# Antibody Fv substitutions against small, acid-soluble spore protein I

Target, small, acid-soluble spore protein I from Bacilli incertae sedis: MENISIRKYITDSFKGDNESEIKQAIDDTIKEGLEEALPGLGVFMEIIWNNASDELKKELLEILKAHLN

Starting Fv, numbered sequentially along each chain: VH: EVQLVESGGDLVKPGGSLKLSCAASGFTFDKPYDSWVRQTPDKRLEWVATIRYDGSRIYYPDTVKGRFTISRDNAKNTLYLQMSSLKSEDTAMYYCTRSVFSYERLILDMEYWGQGTSVTVSS VL: NIMMTQSPSSLAVSAGEKVTMNCKSSQSIKKILGGLGNVAWYQQKPGQSPKLLIYWTWARYSGVPDRFTGSGSGTDFTLTISSVQTEDLAVYYCHQLSSLSNQTFGGGTKLEIK

A model of the two together, with the target as the first chain:
């Protein structure tokens, strides 16, 4: 049984989606609350982190720090 | 070789009860989602119940909610469907199914199917 | 509850022909992370249990030949067989999995080979 990479699944499934479609998928995933979906959110976070400016990363860290106290 | 084998199908009268079993073997990881799916005489497929491997999530459609109970015995690798208040529309071939989820695979669809066990509800 | 309507209900084609069958949902099927919000396709040959062909709307399950292609979005989904073989005689079912509590099969498309 061949495993498809979680990174490949996420990137191929959302290739060509606009920002509204991506936002809805994130929101709906969080609302569903299924633990099995967390790795998909992780792939999106990895994409954001690898492409974000230092200023954006700082803002993201401030949000995380404020809620991981 | 992975295998799912259903048993316990029978002829029962309306209002009766029946417990189906599904024996699982050959699986090397035990974090599945298991389901029951039935095929009615007109060949339509209907989802009946789903259970997470640890029992923490259980789902039913409204058509069977309150009458059917899905359960697992992980020590025996066996899935059950307890059916009560049976109606003629519950007549079907009942399949157990398994999806073997992992963080490297995001397949929650029904990967493995048994051969089915036949339930007839008739007076 | 999301209804899935398959068309055609049956069709007959010659071996080698291209086949397209459709599944239409009563509401938009919106994918989420984790593989939910997709359509799957199952094949049931005479006397056999259903077998998974396509998941995540487009992904072929292990061992499924390249002639099978899934596609679609929103309310409209298709299964295409690019060159039908005699062993493809079966009933084909679509299945939506919007969530683990919201799952629906279509009524099936029976494929016959002339």
């Amino acid at each position: 049984m061949e495993n498809i990479s979680i990174r490949k699944y996420i990137t191929d499934s959302f290739k060509g989606d606009n920002e509204s479609e991506i936002k809805q998928a994130i929101d709906d995933t969080i609302k569903e609350g299924l633990e099995e979906a967390l790795p998909g959110l992780g792939v999106f976070m990895e994409i954001i982190w690898n492409n974000a400016s230092d200023e954006l990363k700082k803002e993201l860290l401030e949000i995380l720090k404020a809620h991981l106290n | 070789e992975v295998q799912l084998v259903e048993s316990g199908g029978d002829l029962v009268k309306p209002g009766g009860s029946l417990k189906l079993s599904c024996a699982a073997s050959g699986f090397t990881f035990d974090k599945p989602y298991d389901s029951w799916v039935r095929q009615t005489p007109d060949k339509r497929l209907e989802w009946v119940a789903t259970i997470r491997y640890d029992g923490s999530r259980i789902y039913y459609p409204d058509t069977v909610k309150g009458r059917f109970t899905i359960s697992r015995d992980n020590a025996k690798n066996t899935l059950y469907l307890q059916m009560s208040s049976l109606k003629s529309e519950d007549t079907a071939m009942y399949y157990c199914t398994r999806s073997v989820f992992s963080y490297e695979r995001l397949i929650l669809d029904m990967e493995y199917w048994g051969q089915g066990t036949s339930v007839t509800v008739s007076s | 509850n999301i209804m899935m309507t398959q068309s055609p209900s049956s069709l007959a084609v010659s071996a080698g022909e291209k086949v397209t069958m459709n599944c239409k949902s009563s509401q938009s099927i919106k994918k989420i992370l984790g593989g939910l919000g997709n359509v799957a396709w199952y094949q049931q040959k005479p006397g056999q249990s259903p077998k998974l062909l396509i998941y995540w709307t487009w992904a072929r399950y292990s061992g499924v030949p390249d002639r099978f292609t899934g596609s679609g979005s929103g309310t409209d989904f298709t299964l295409t067989i690019s060159s039908v073989q005699t062993e493809d005689l079966a009933v084909y079912y679509c299945h939506q999995l919007s969530s683990l509590s919201n799952q629906t099969f279509g009524g099936g498309t029976k494929l016959e080979i002339k």

All structures and outcomes here were computed, and none was measured.

## 1. Heavy-chain L106Y

Heavy-chain L106Y left predicted binding essentially unchanged. In CDR-H3, leucine had packed against target I6. Tyrosine kept this contact, reached target E36 and hydrogen-bonded to the backbone of E36 and A37. The larger side chain fitted without a net gain, and the starting design was kept.

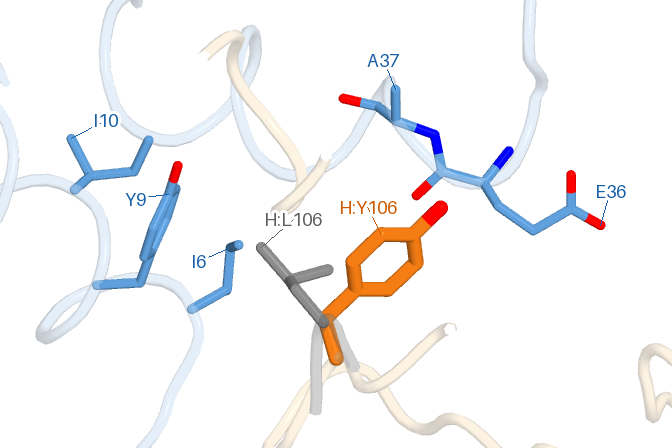
Heavy-chain L106Y near target I6, E36 and A37, with the old side chain gray, the new one orange and target residues blue. In every panel, a dashed line is a polar contact in that particular model; only those that persist from model to model count as bonds in the text.

## 2. Light-chain K30R

With light-chain K30R, predicted binding was also about the same. This CDR-L1 lysine had no consistent target contact, whereas arginine lay against target Q24. The charge was conserved, and the added contact apparently contributed little.

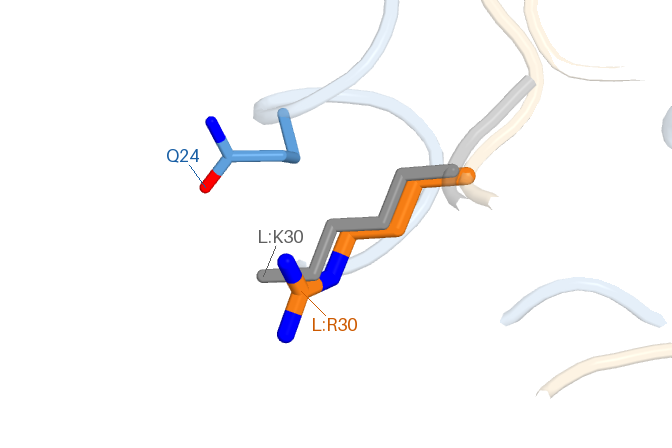
Light-chain K30R with target Q24.

## 3. Heavy-chain L106Y and light-chain G34E

Combining heavy-chain L106Y with light-chain G34E reduced predicted binding. The original leucine had contacted target I6, and the CDR-L1 glycine had grazed target E36 and A37, but the variant could not be placed reliably. Since L106Y alone was tolerated, the glutamate was the likelier cause.

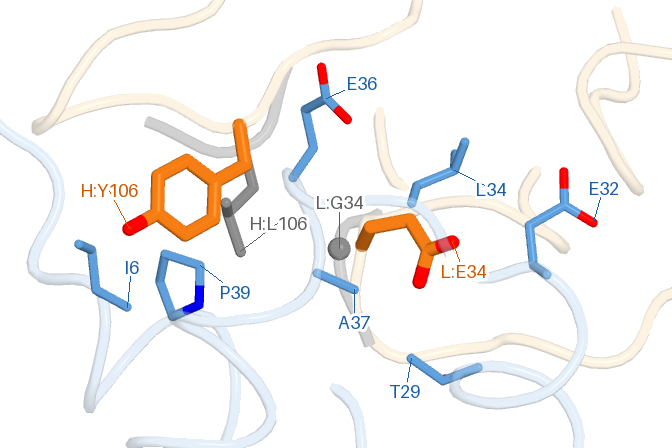
Heavy-chain L106Y and light-chain G34E with target I6, E32, E36 and A37.

## 4. Light-chain G34E

On its own, light-chain G34E reduced predicted binding, again leaving the binding mode uncertain. It introduced bulk and negative charge where glycine had sat close to target E36 and A37. Repulsion from this acidic surface, or lost loop flexibility, may have been responsible in this background.

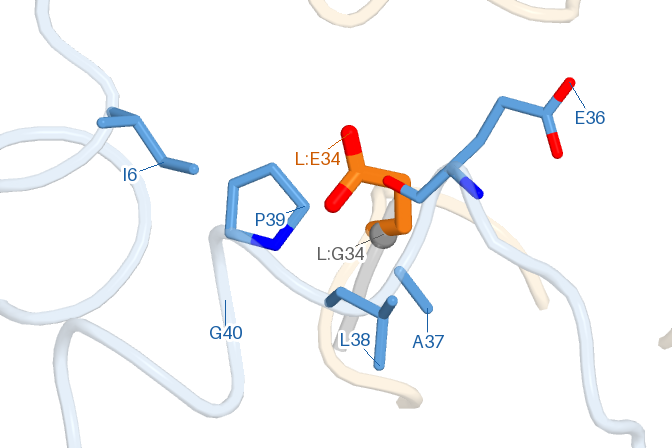
Light-chain G34E with target E36, A37 and P39.

## 5. Heavy-chain Y59F and light-chain G34H

Predicted binding was reduced by heavy-chain Y59F together with light-chain G34H. The CDR-H2 tyrosine had only brushed target L34, as the glycine had E36 and A37, and no dependable complex emerged after the exchange. The starting CDR-L1 may have accommodated a side chain at position 34 poorly, although loss of the tyrosine hydroxyl could also have mattered.

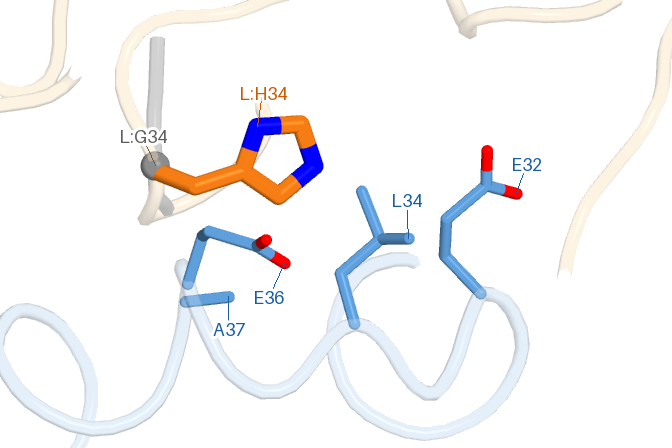
Light-chain G34H with target E32, L34, E36 and A37.

## 6. Heavy-chain L106Y and light-chain S62Y

Heavy-chain L106Y with light-chain S62Y made no clear difference to predicted binding. Heavy-chain Y106 retained target I6, added Y9 and hydrogen-bonded to the G40 backbone. In CDR-L2, tyrosine rested on target M1, which serine had scarcely reached. Meanwhile, heavy-chain Y103 lost contact with target P39, so gains and losses may have cancelled.

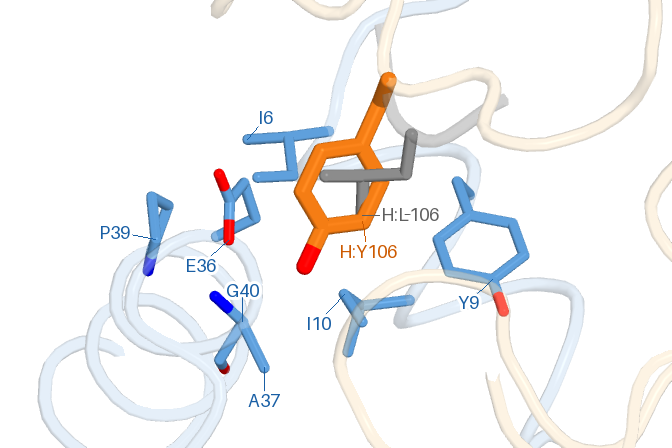
Heavy-chain L106Y with target I6, Y9, P39 and G40.

## 7. Light-chain L100E

Light-chain L100E reduced predicted binding. The CDR-L3 leucine had packed against L34 in a target loop, while the glutamate variant had no well-defined placement. Replacing a hydrophobic partner with a carboxylate, close to several target glutamates, was probably unfavorable.

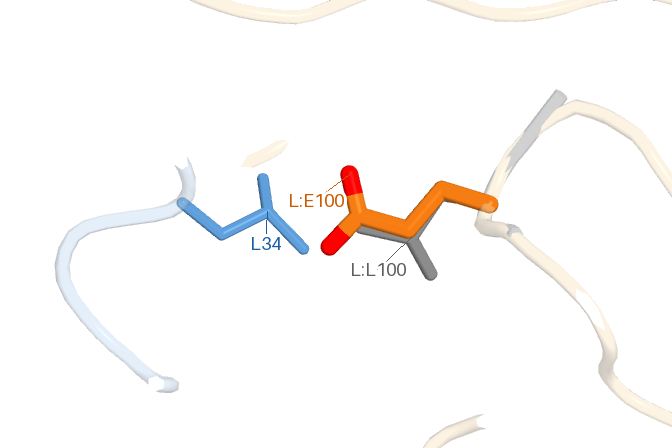
Light-chain L100E with target L34.

## 8. Heavy-chain R52Y and L106F

The heavy-chain pair R52Y and L106F also reduced predicted binding. R52 in CDR-H2 had formed salt bridges with target E35 and E36, and L106 had contacted target I6. The new contacts could not be assigned with confidence. Because position 106 had accepted tyrosine, loss of the arginine's charge was the more plausible explanation, though it was not isolated. The starting design remained the best design so far.

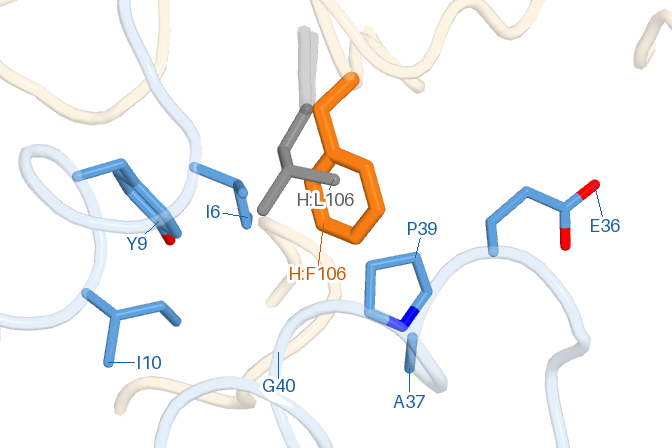
Heavy-chain L106F with target I6, Y9 and E36.

## 9. Light-chain I32K

Light-chain I32K improved predicted binding. The CDR-L1 isoleucine had lain across D28, T29 and E32 on a target helix. Lysine still packed against D28 and formed a salt bridge with E32, while neighboring light-chain L33 gained contact with target I26. A long, positive side chain evidently suited this acidic face better than a hydrophobic one. The substitution was carried forward.

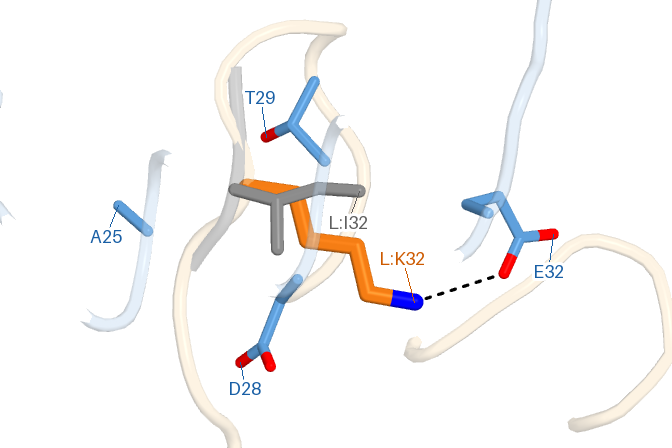
Light-chain I32K with target D28, T29 and E32.

## 10. Heavy-chain E104L and light-chain K30S

When heavy-chain E104L and light-chain K30S were added, predicted binding was reduced. At CDR-H3 position 104, both side chains made only marginal contact with target I4, S5 and I6. Serine gave up most of the packing that lysine now made with target Q24, and heavy-chain R52 lost its salt bridge to target E35. Removing a positive charge near the acidic helix may have contributed, but the two substitutions were not separated.

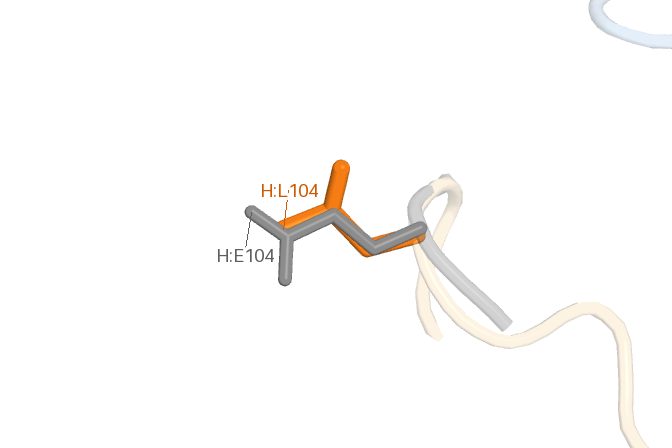
Heavy-chain E104L, with no target residue near enough to be drawn.

## 11. Heavy-chain Y33F and Y103L

Heavy-chain Y33F and Y103L together left predicted binding about level with the best design so far. In CDR-H1, phenylalanine preserved the packing against target E36 but could not make the tyrosine's hydrogen bond. In CDR-H3, leucine took over the contact with target P39. Neither hydroxyl appeared essential.

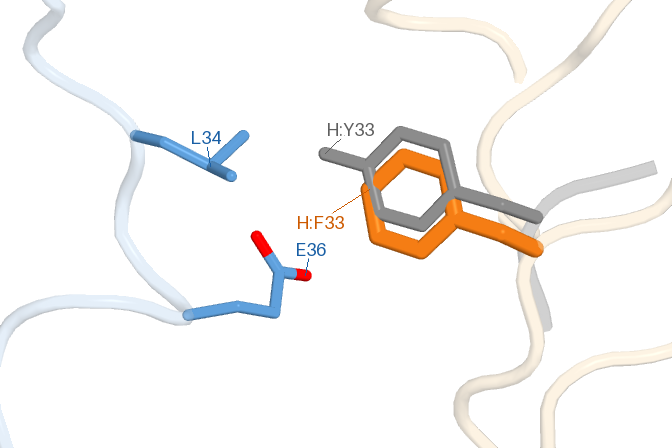
Heavy-chain Y33F with target L34 and E36.

## 12. Light-chain S62Y

Predicted binding was effectively unchanged by light-chain S62Y. Serine had lightly touched target E2 and N3, and tyrosine found no lasting partner. A larger side chain alone did not seem enough to engage the target's N-terminus.

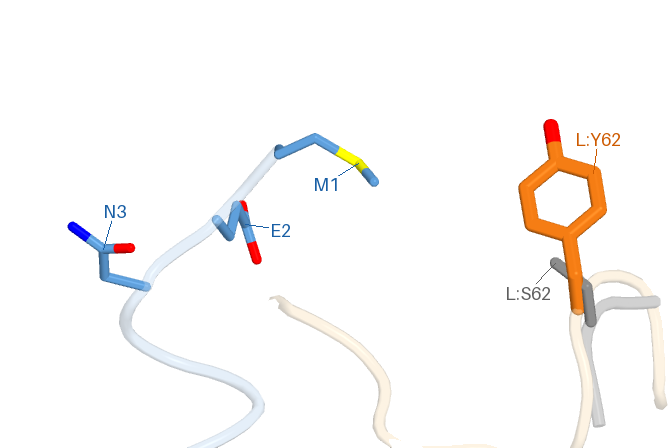
Light-chain S62Y with target M1, E2 and N3.

## 13. Heavy-chain Y103F

Heavy-chain Y103F likewise left predicted binding about the same. Tyrosine had packed against target P39, whereas phenylalanine made no persistent contact, suggesting that this interaction mattered little. I32K was still the only substitution retained.

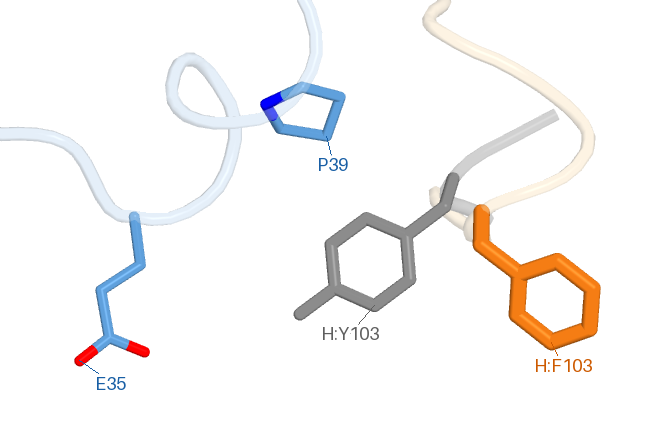
Heavy-chain Y103F with target E35 and P39.

## 14. Light-chain G34E

Introduced alongside K32, light-chain G34E improved predicted binding. Glycine had just reached target A37, while glutamate packed against both E36 and A37. The only sequence difference from variant 4, where predicted binding was reduced, was light-chain I32K. That lysine may have offset the negative charge or repositioned the loop, although the contacts did not establish either mechanism. G34E was carried forward.

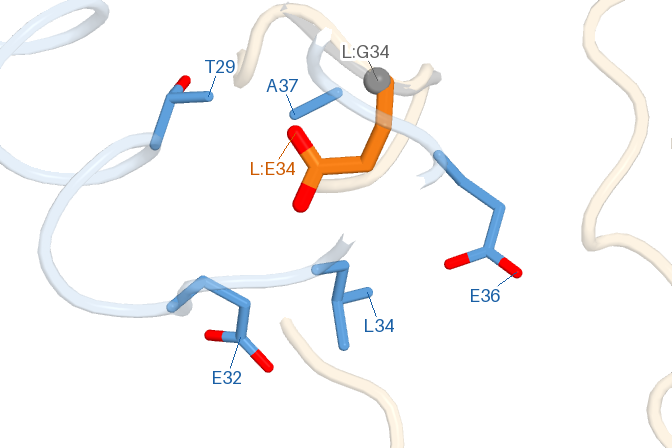
Light-chain G34E with target E32, E36 and A37.

## 15. Light-chain K30R and S62A

Light-chain K30R with S62A improved predicted binding further. Arginine kept the lysine's contact with target Q24 and added a salt bridge to D28. Serine had by now been resting on target M1, whereas alanine hydrogen-bonded through its backbone to target N3. The salt bridge suited the acidic helix, but K30R alone had been neutral in the starting design, and neither substitution could be credited individually. Both were retained.

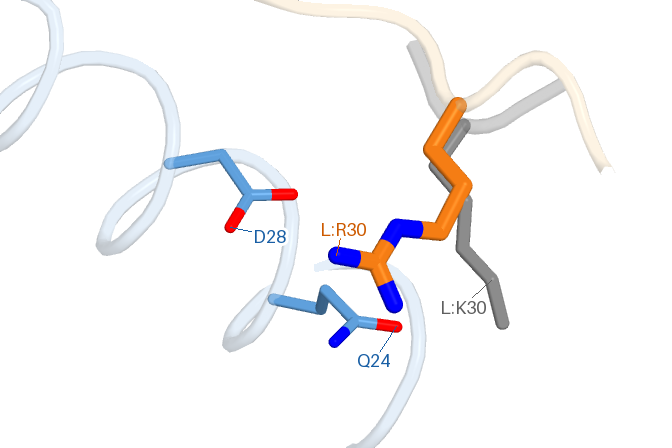
Light-chain K30R with target Q24 and D28.

## 16. Light-chain Y55M and A62Y

Predicted binding was improved by light-chain Y55M with A62Y, and both were kept. Framework residue 55 exchanged a hydrogen bond to the target I4 backbone for packing against I4. Y62 gave up the alanine's bond to target N3 and packed against M1 and I4. Heavy-chain R105 moved from target N3 to I4, and heavy-chain I107 also reached I4, while light-chain W58 lost its contacts with target I4 and Y9.

A largely hydrophobic cluster thus formed around target I4. Since Y62 had brought no gain earlier, the flexible methionine may have made room for this arrangement, but Y55M was not tested alone.

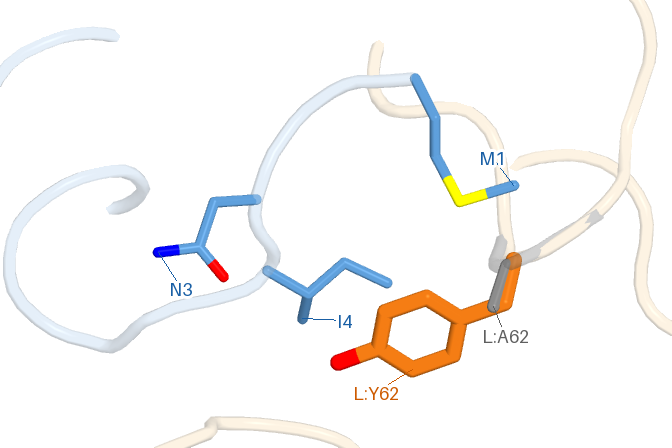
Light-chain A62Y with target M1, N3 and I4.

## Final design and target preferences

Variant 16 was the best overall, with predicted binding greatly improved over the start and a confidently modelled interface. It carried light-chain K30R, I32K, G34E, Y55M and S62Y, with the original heavy chain.

Final Fv: VH: EVQLVESGGDLVKPGGSLKLSCAASGFTFDKPYDSWVRQTPDKRLEWVATIRYDGSRIYYPDTVKGRFTISRDNAKNTLYLQMSSLKSEDTAMYYCTRSVFSYERLILDMEYWGQGTSVTVSS VL: NIMMTQSPSSLAVSAGEKVTMNCKSSQSIRKKLEGLGNVAWYQQKPGQSPKLLIMWTWARYYGVPDRFTGSGSGTDFTLTISSVQTEDLAVYYCHQLSSLSNQTFGGGTKLEIK

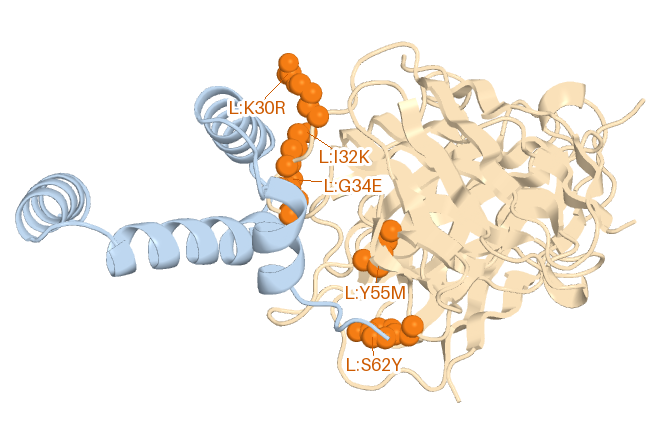
The final complex, with the target pale blue, the Fv pale orange and side chains differing from the start shown as orange spheres.

The predictions favored long, positive side chains facing the target's acidic residues: light-chain R30 at D28, light-chain K32 at E32 and heavy-chain R52 at E36. They also favored hydrophobic partners for target L34 (light-chain L100) and for the N-terminal M1 and I4 (light-chain M55 and Y62 together). Light-chain L33, nestled among target I10, F14, L41 and F44, and light-chain K31, paired with target D17, appeared central but were never varied.

Heavy-chain positions 33, 103 and 106 tolerated the aromatic or hydrophobic alternatives in the neutral variants without predicted gain. The predictions argued against an acidic residue opposite target L34 and, less directly, against removing the positive charge at heavy-chain 52 or light-chain 30. Glutamate at light-chain 34 was favored only once lysine occupied position 32.